# Fitting a minibinder to a TetR/AcrR family regulator

How can a small protein cover greasy side chains without stranding the acids, amides and backbone groups among them? Burying nonpolar surface is favorable, but polar groups that lose water need new partners. This is the problem posed by our target, a TetR/AcrR family transcriptional regulator from Actinomycetes.

Target sequence: MRMPQNSSTTSGRPYAGESHEDRAERRTRQLLDAGFELFGTVGYRATTVRALCREAKVTDRYFYKSFANTEELMAAVYQRCIERLTNAIIGRWDAMASTDLDEMITLGLDAFYAAVEDRRLARIIWLEILGASPQLDQVYDKTLSGLLNVIPPAVLDTFRQPGLDDEHARIIAIALIGAINTTGMAWYLRGYDTPREVIVAAMKRLITRHMT

Starting minibinder, 70 residues: MVYSIELKSDDEEKMERLRERLREISKKQGAENSSAVLKIKDGTYAVIFNDNGNEEMLEEEKAAIEAAAD

Here is the predicted structure of the unmutated complex.
Amino acid sequence: MRMPQNSSTTSGRPYAGESHEDRAERRTRQLLDAGFELFGTVGYRATTVRALCREAKVTDRYFYKSFANTEELMAAVYQRCIERLTNAIIGRWDAMASTDLDEMITLGLDAFYAAVEDRRLARIIWLEILGASPQLDQVYDKTLSGLLNVIPPAVLDTFRQPGLDDEHARIIAIALIGAINTTGMAWYLRGYDTPREVIVAAMKRLITRHMT
Amino acid sequence: MVYSIELKSDDEEKMERLRERLREISKKQGAENSSAVLKIKDGTYAVIFNDNGNEEMLEEEKAAIEAAAD
């Protein structure tokens, strides 16, 4: 005999029923999840509002309450992908028991390359966002500029020399992000044919060699 | 938006209090965040803070950082 399952204190208030705001947030999350799945597998251009609503288990009316079109959803999905990347990196650093700069670099690289092993995330950030629309190109450019701030100042400080300024450090940050990103994209496009630890070791050697 | 801020201090607890203050400010604005406090070298800490959902550092966050820089 099965006992009735009571997962809340009672029906009614303070029952865990959702407010209007909570329902809207949940619908938005369902659509973001559906966008991540479909944009990351089927691709942005092939994804329709109807397909998104079916995947998210929402009506098209709820879609248009959250997003004007698929372009707006793609911008939000892309930004969420980038937030997942940066939170993974920062999470590794928050968990560090060490102040070793060498270990900080290794953990950041491993967090990045572990995150891009999700083929859906990789496809969105490297294949689907650029060239999708002028508005999405601008989202990409703004996000890349913000990612420069993920590089710890201590890493950039190792490049400072007498007579060189903050502009030199900024250009090196751009170069480091470019190398890390392009190596990840190549790895994705080859089907991840190299173990992640080998990618991380190679990139770490590149970054730390010019520090000494 | 991610911020990486170096502060001179010998007081790790002060830097951790700053991190918690930044988290509280961000939560009041409805943002989810992640953050870390890293000791980089003697007398220097990096406070790294991802203020998800905000595109610019909030004025209250700037004030908290300035207060901790004393």

Every structure and outcome here is computed, and none is a laboratory measurement. Each step mutates the current lead, the best binder so far. Initially that is the starting design, which has no reliably predicted position on the target.

## Step 1: E6Y

Binder Glu6, in strand 1, has no established target partner. In which direction does E6Y shift predicted affinity?

Prediction: Downward; affinity likely drops. Trading an acid for an aromatic ring leaves the placement uncertain, so contacts cannot explain the loss. The mutation is dropped.

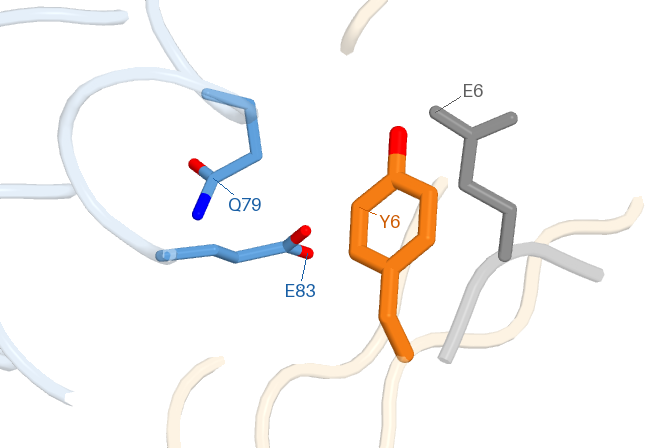
E6Y near target Gln79 and Glu83, with the old binder overlaid on the new pose (old side chain gray, new orange, target blue). These views use one predicted model apiece and draw its polar contacts as dashes; the description keeps to bonds found in a majority of the models.

## Step 2: V2G, E6K, N52T

Binder Val2 and Glu6 in strand 1, and Asn52 in a loop, lack reliable contacts. Are these mutations harmful or helpful to the modelled complex?

Prediction: Harmful. The binder still finds no definite seat, and blame cannot be divided among the three. The current lead stays.

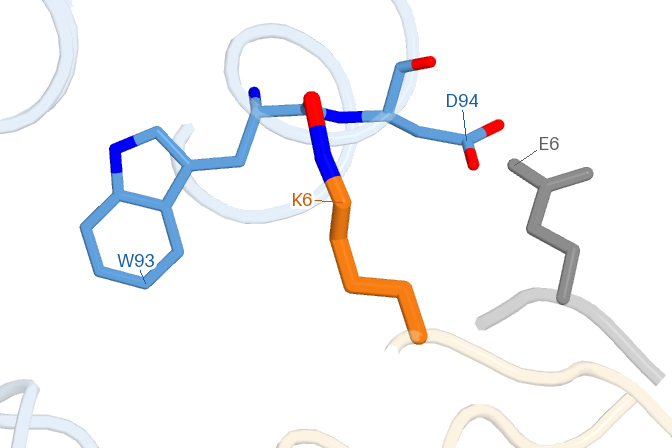
E6K beside target Trp93 and Asp94, with the old binder overlaid on the new pose.

## Step 3: V2F, S4E, S34E

The binder gains a ring at Val2 and acids at Ser4 (strand 1) and Ser34 (loop), all without known partners. For predicted binding, is this an upgrade or a downgrade?

Prediction: A downgrade. Docking remains unresolved and offers no explanation. None is kept.

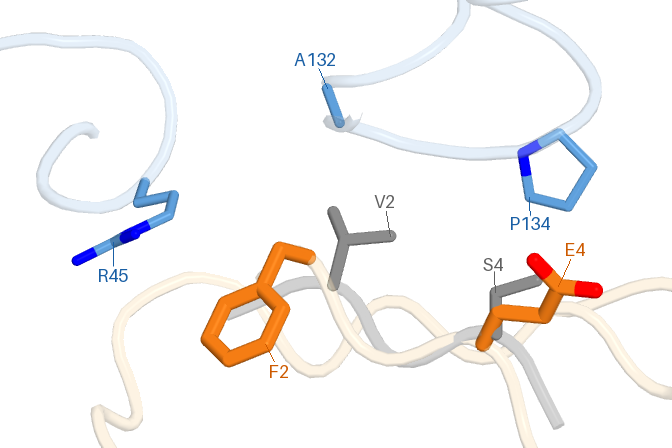
V2F and S4E near target Arg45, Ala132 and Pro134, with the old binder overlaid.

## Step 4: G30D

Binder Gly30 lies in a loop, with no assignable contact. Does G30D weaken or strengthen predicted binding?

Prediction: It strengthens it, and this variant becomes the current lead. Binder Asp30 forms a salt bridge with target Arg29, though it also approaches the like-charged target Glu25. The attraction plausibly outweighs the repulsion.

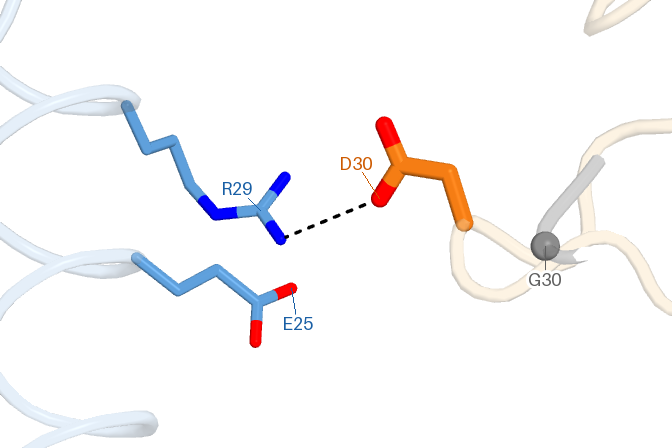
G30D with target Glu25 and Arg29, with the old binder overlaid.

## Step 5: A46S, E61F, K62L

Binder Ala46 (strand 3), Glu61 and Lys62 (both helix 2) make no persistent target contact. Is the variant expected to hold on as well as before?

Prediction: Yes, and far better; all three mutations carry forward. None of the new side chains consistently reaches the target, yet the interface shifts. Binder Val2 meets target Asn149, while target Asp94 takes a backbone hydrogen bond from binder Arg19 and a salt bridge from binder Arg23. Binder Glu6 leaves target Pro153 and Asp157, and binder Asp30 leaves target Glu25. The benefit seems indirect, perhaps acting through the fold, and no single mutation can claim it.

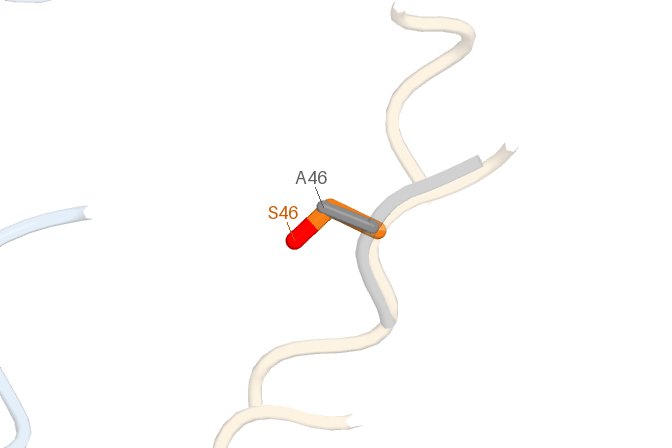
A46S, with no target residue close enough to draw.

## Step 6: I5Q, E6D, L38N

Binder Ile5 and Glu6 (strand 1) have no steady partners; Leu38 (strand 2) rests against target Trp93 and Met104. Do these mutations give better predicted affinity than the current lead has?

Prediction: Yes, better affinity, and all are kept. Binder Asn38 retains both neighbors, adds target Thr99 and hydrogen-bonds to the Trp93 backbone. Binder Gln5 grazes target Pro153, and binder Ser46 reaches target Met104. Against this, binder Asp6 nears the like-charged target Asp157, and binder Arg19 and Lys39 lose their bonds to target Asp94 and Thr99, respectively. An amide that both packs and bonds may explain the gain, though its effect is not isolated.

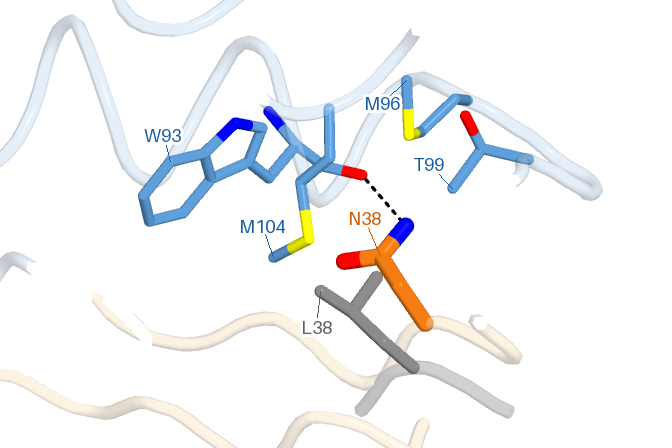
L38N among target Trp93, Met96, Thr99 and Met104.

## Step 7: V2R, A36S, I48V

Binder Val2 touches target Thr86, Asn149 and Val150, and its backbone bonds to Asn149. Binder Ala36 (strand 2) meets target Trp93 and Asp94; binder Ile48 (strand 3) covers target Ile90, Trp93 and Val150. Which way does predicted affinity move?

Prediction: Sharply downward, so the current lead stands. The variant has no dependable placement. Adding charge and polarity while trimming hydrocarbon probably spoils the fit to this largely nonpolar patch.

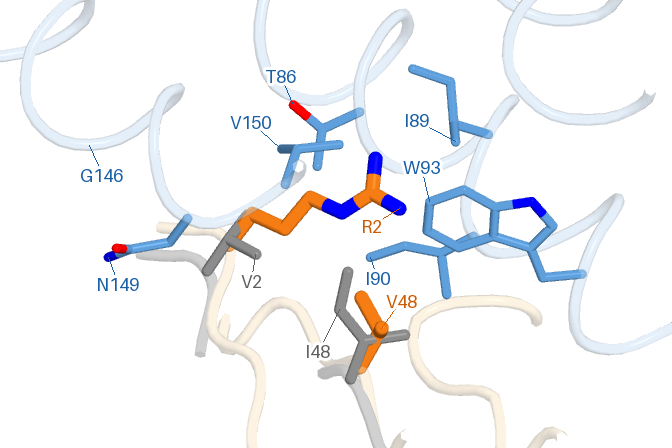
V2R and I48V overlaid on the earlier pose, near target Thr86, Ile90, Trp93, Asn149 and Val150.

## Step 8: A36P, N38L, N52M

Binder Ala36 and Asn38 both contact target Trp93, and binder Asn52 hydrogen-bonds to target Asn87. Do the replacements help or harm the modelled complex?

Prediction: They harm it greatly and are discarded. No trustworthy arrangement remains. Proline may distort strand 2, while leucine and methionine cannot reproduce the amides' hydrogen bonds; any of these could contribute.

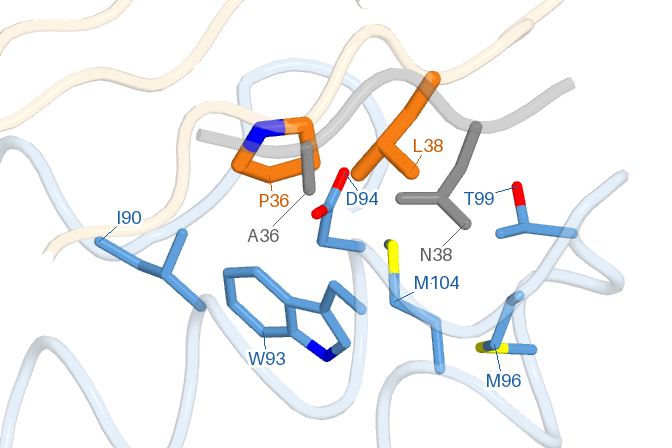
N38L and A36P near target Ile90, Trp93, Asp94 and Met104.

## Step 9: S4L, N33D, N52D

Binder Ser4 skims target Asn149, Ile151, Pro152 and Pro153. Binder Asn33, in a loop, lies against target Asn87 and Gly91, and binder Asn52 bonds to that same Asn87. Is the variant a predicted upgrade or downgrade?

Prediction: A large downgrade, and it is set aside. Its position becomes uncertain. Two new acids may be repelled by an already acidic surface, or leucine may crowd its neighbors.

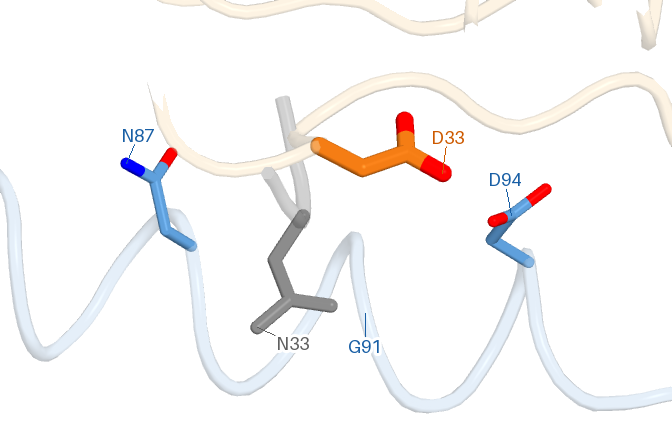
N33D overlaid on the earlier pose, beside target Asn87, Gly91 and Asp94.

## Step 10: N33S, N38L, I40L

Binder Asn33 touches target Asn87 and Gly91, and binder Asn38 contacts target Trp93, Thr99 and Met104. Binder Ile40 (strand 2) brushes target Thr99, Asp100, Leu101, Met104 and Ala154. Does computed binding weaken or strengthen?

Prediction: It weakens, leaving the current lead in place. Binder Ser33 keeps only target Asn87; binder Leu38 touches target Trp93 and Met104 without the hydrogen bond; binder Leu40 settles against target Thr99 and Ala154. Binder Ser46 loses target Met104. These losses apparently outweigh gains elsewhere, such as binder Ile48 reaching target Pro152.

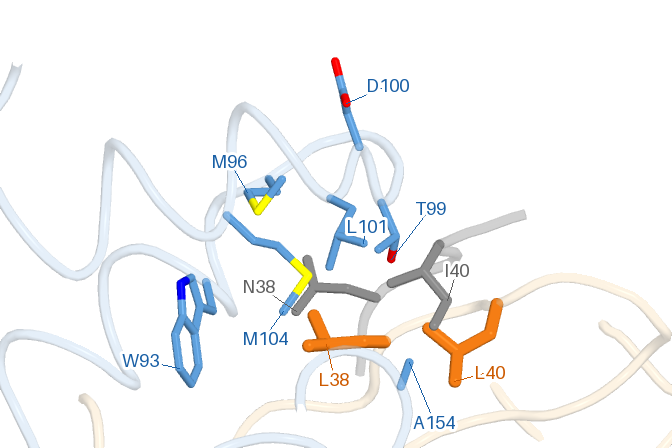
N38L and I40L with target Trp93, Thr99, Met104 and Ala154.

## Step 11: I40H

Binder Ile40 lightly touches target Thr99 through Leu101, Met104 and Ala154. Is the I40H variant expected to hold on as well?

Prediction: No, it holds on less well, so isoleucine stays. Binder His40 contacts only target Thr99. Binder Ser46 loses target Met104, although binder Asn50 gains a hydrogen bond to target Thr86. A flat, polar ring may fit here less well than isoleucine's branched shape.

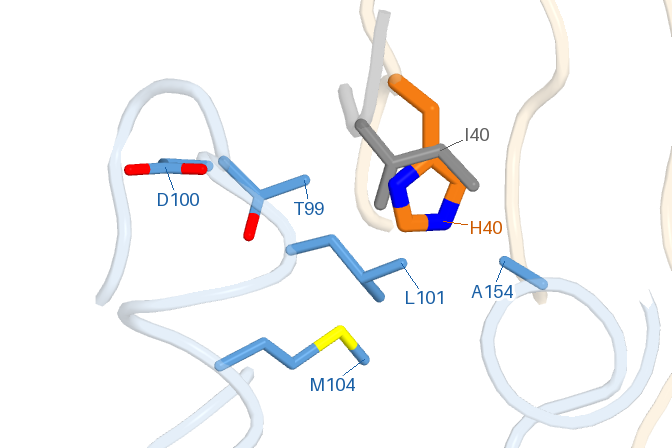
I40H among target Thr99, Asp100, Leu101, Met104 and Ala154.

## Step 12: N33D

Binder Asn33 sits against target Asn87 and Gly91. Does N33D alone improve on the current lead's predicted affinity?

Prediction: No, affinity is likely poorer, and asparagine remains. Binder Asp33 keeps both partners, so contacts do not explain the loss. With shape nearly unchanged, the probable cost is negative charge near target Asp94.

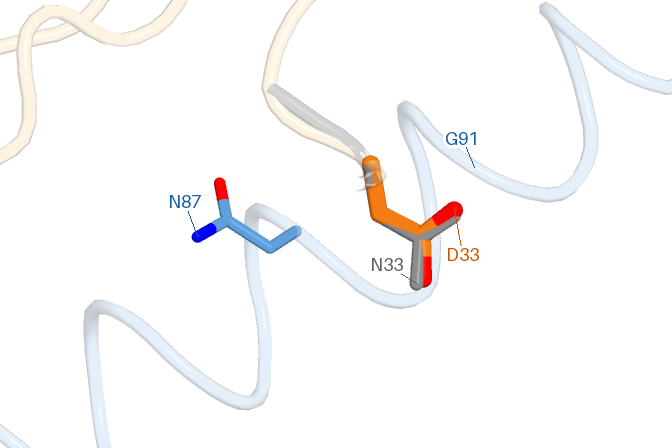
N33D against target Asn87 and Gly91.

## Step 13: A36F

The methyl group of binder Ala36 lies against target Trp93 and Asp94. In which direction does A36F shift predicted affinity?

Prediction: Steeply downward; alanine is retained. Binder Phe36 keeps both partners and adds target Met104, and new contacts appear elsewhere. However, binder Asn38 loses its packing and hydrogen bond with target Trp93. The bulky ring probably wedges that pair apart.

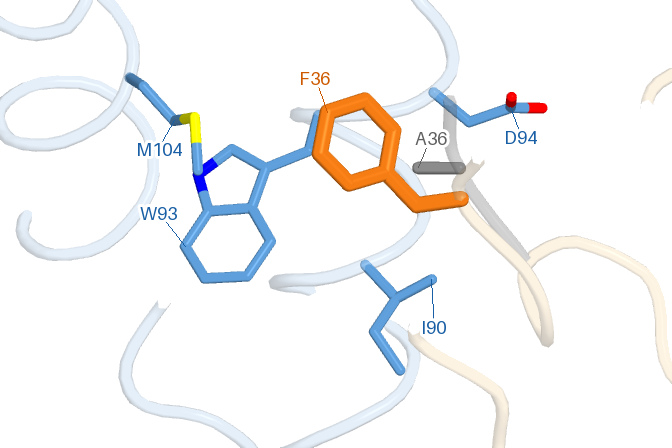
A36F with target Ile90, Trp93, Asp94 and Met104.

## Step 14: N38Y

Binder Asn38 nestles among target Trp93, Thr99 and Met104, bonding to the Trp93 backbone. Is N38Y harmful or helpful to the modelled complex?

Prediction: Harmful, and it is not adopted. Binder Tyr38 keeps only target Met104, which binder Ser46 loses. A new bond from binder Asn50 to target Thr86 seems not to compensate. Tyrosine is probably too large to sit where the amide does.

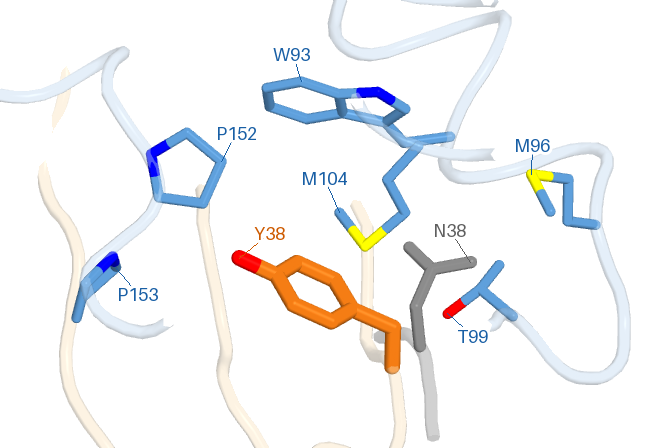
N38Y near target Trp93, Thr99, Met104, Pro152 and Pro153.

## Step 15: V2L, N33D, S46V

Binder Val2 touches target Thr86, Asn149 and Val150; binder Asn33, target Asn87 and Gly91; and binder Ser46, target Met104. For predicted binding, is this variant an upgrade or a downgrade?

Prediction: A large downgrade, so none is kept. Binder Leu2 loses target Thr86, binder Asp33 keeps its neighbors, and binder Val46 adds target Pro152. Binder Asn50 again bonds to target Thr86. Such modest changes hardly explain the size of the drop. N33D, unfavorable alone, probably contributes.

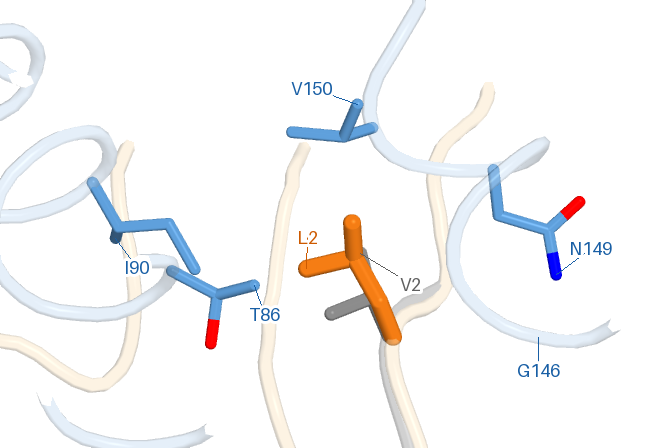
V2L beside target Thr86, Ile90, Gly146, Asn149 and Val150.

## What this target wants

The best design is the one from step 6, carrying I5Q, E6D, G30D, L38N, A46S, E61F and K62L. It is predicted to bind far better than the start, with a confidently modelled interface.

Final sequence: MVYSQDLKSDDEEKMERLRERLREISKKQDAENSSAVNKIKDGTYSVIFNDNGNEEMLEEFLAAIEAAAD

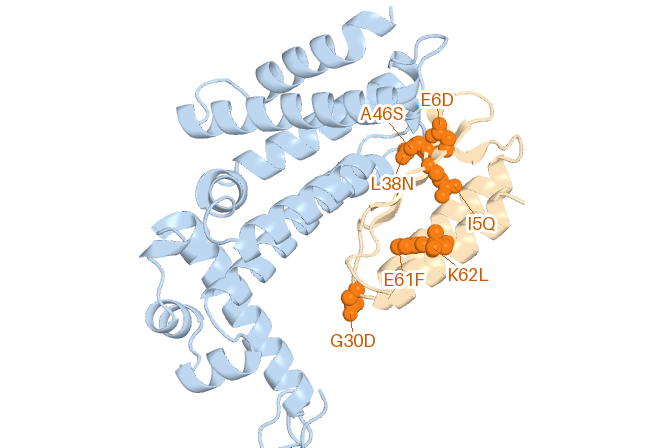
The final complex, with the target pale blue, the binder pale orange and mutated side chains as orange spheres.

The predictions favor compact nonpolar side chains on the binder's strands: Val2 against target Thr86, Asn149 and Val150, Ile48 over target Ile90 and Trp93, and a small Ala36 beside that tryptophan. At binder position 40, they prefer isoleucine to histidine.

They also favor well-placed polar partners. Binder Asn38 bonds to the backbone of target Trp93, binder Asn50 to target Glu83 and Asn87, and binder Asn52 to target Asn87. Binder Arg23 pairs with target Asp94, while neutral binder Asn33 covers target Asn87 and Gly91. Several of these positions are never varied alone, so their roles remain inferences.

The clearest predicted liabilities are an acid at binder position 33 and bulky rings at 36 or 38. Extra contact appears to be a poor trade when it disturbs the fit around target Trp93.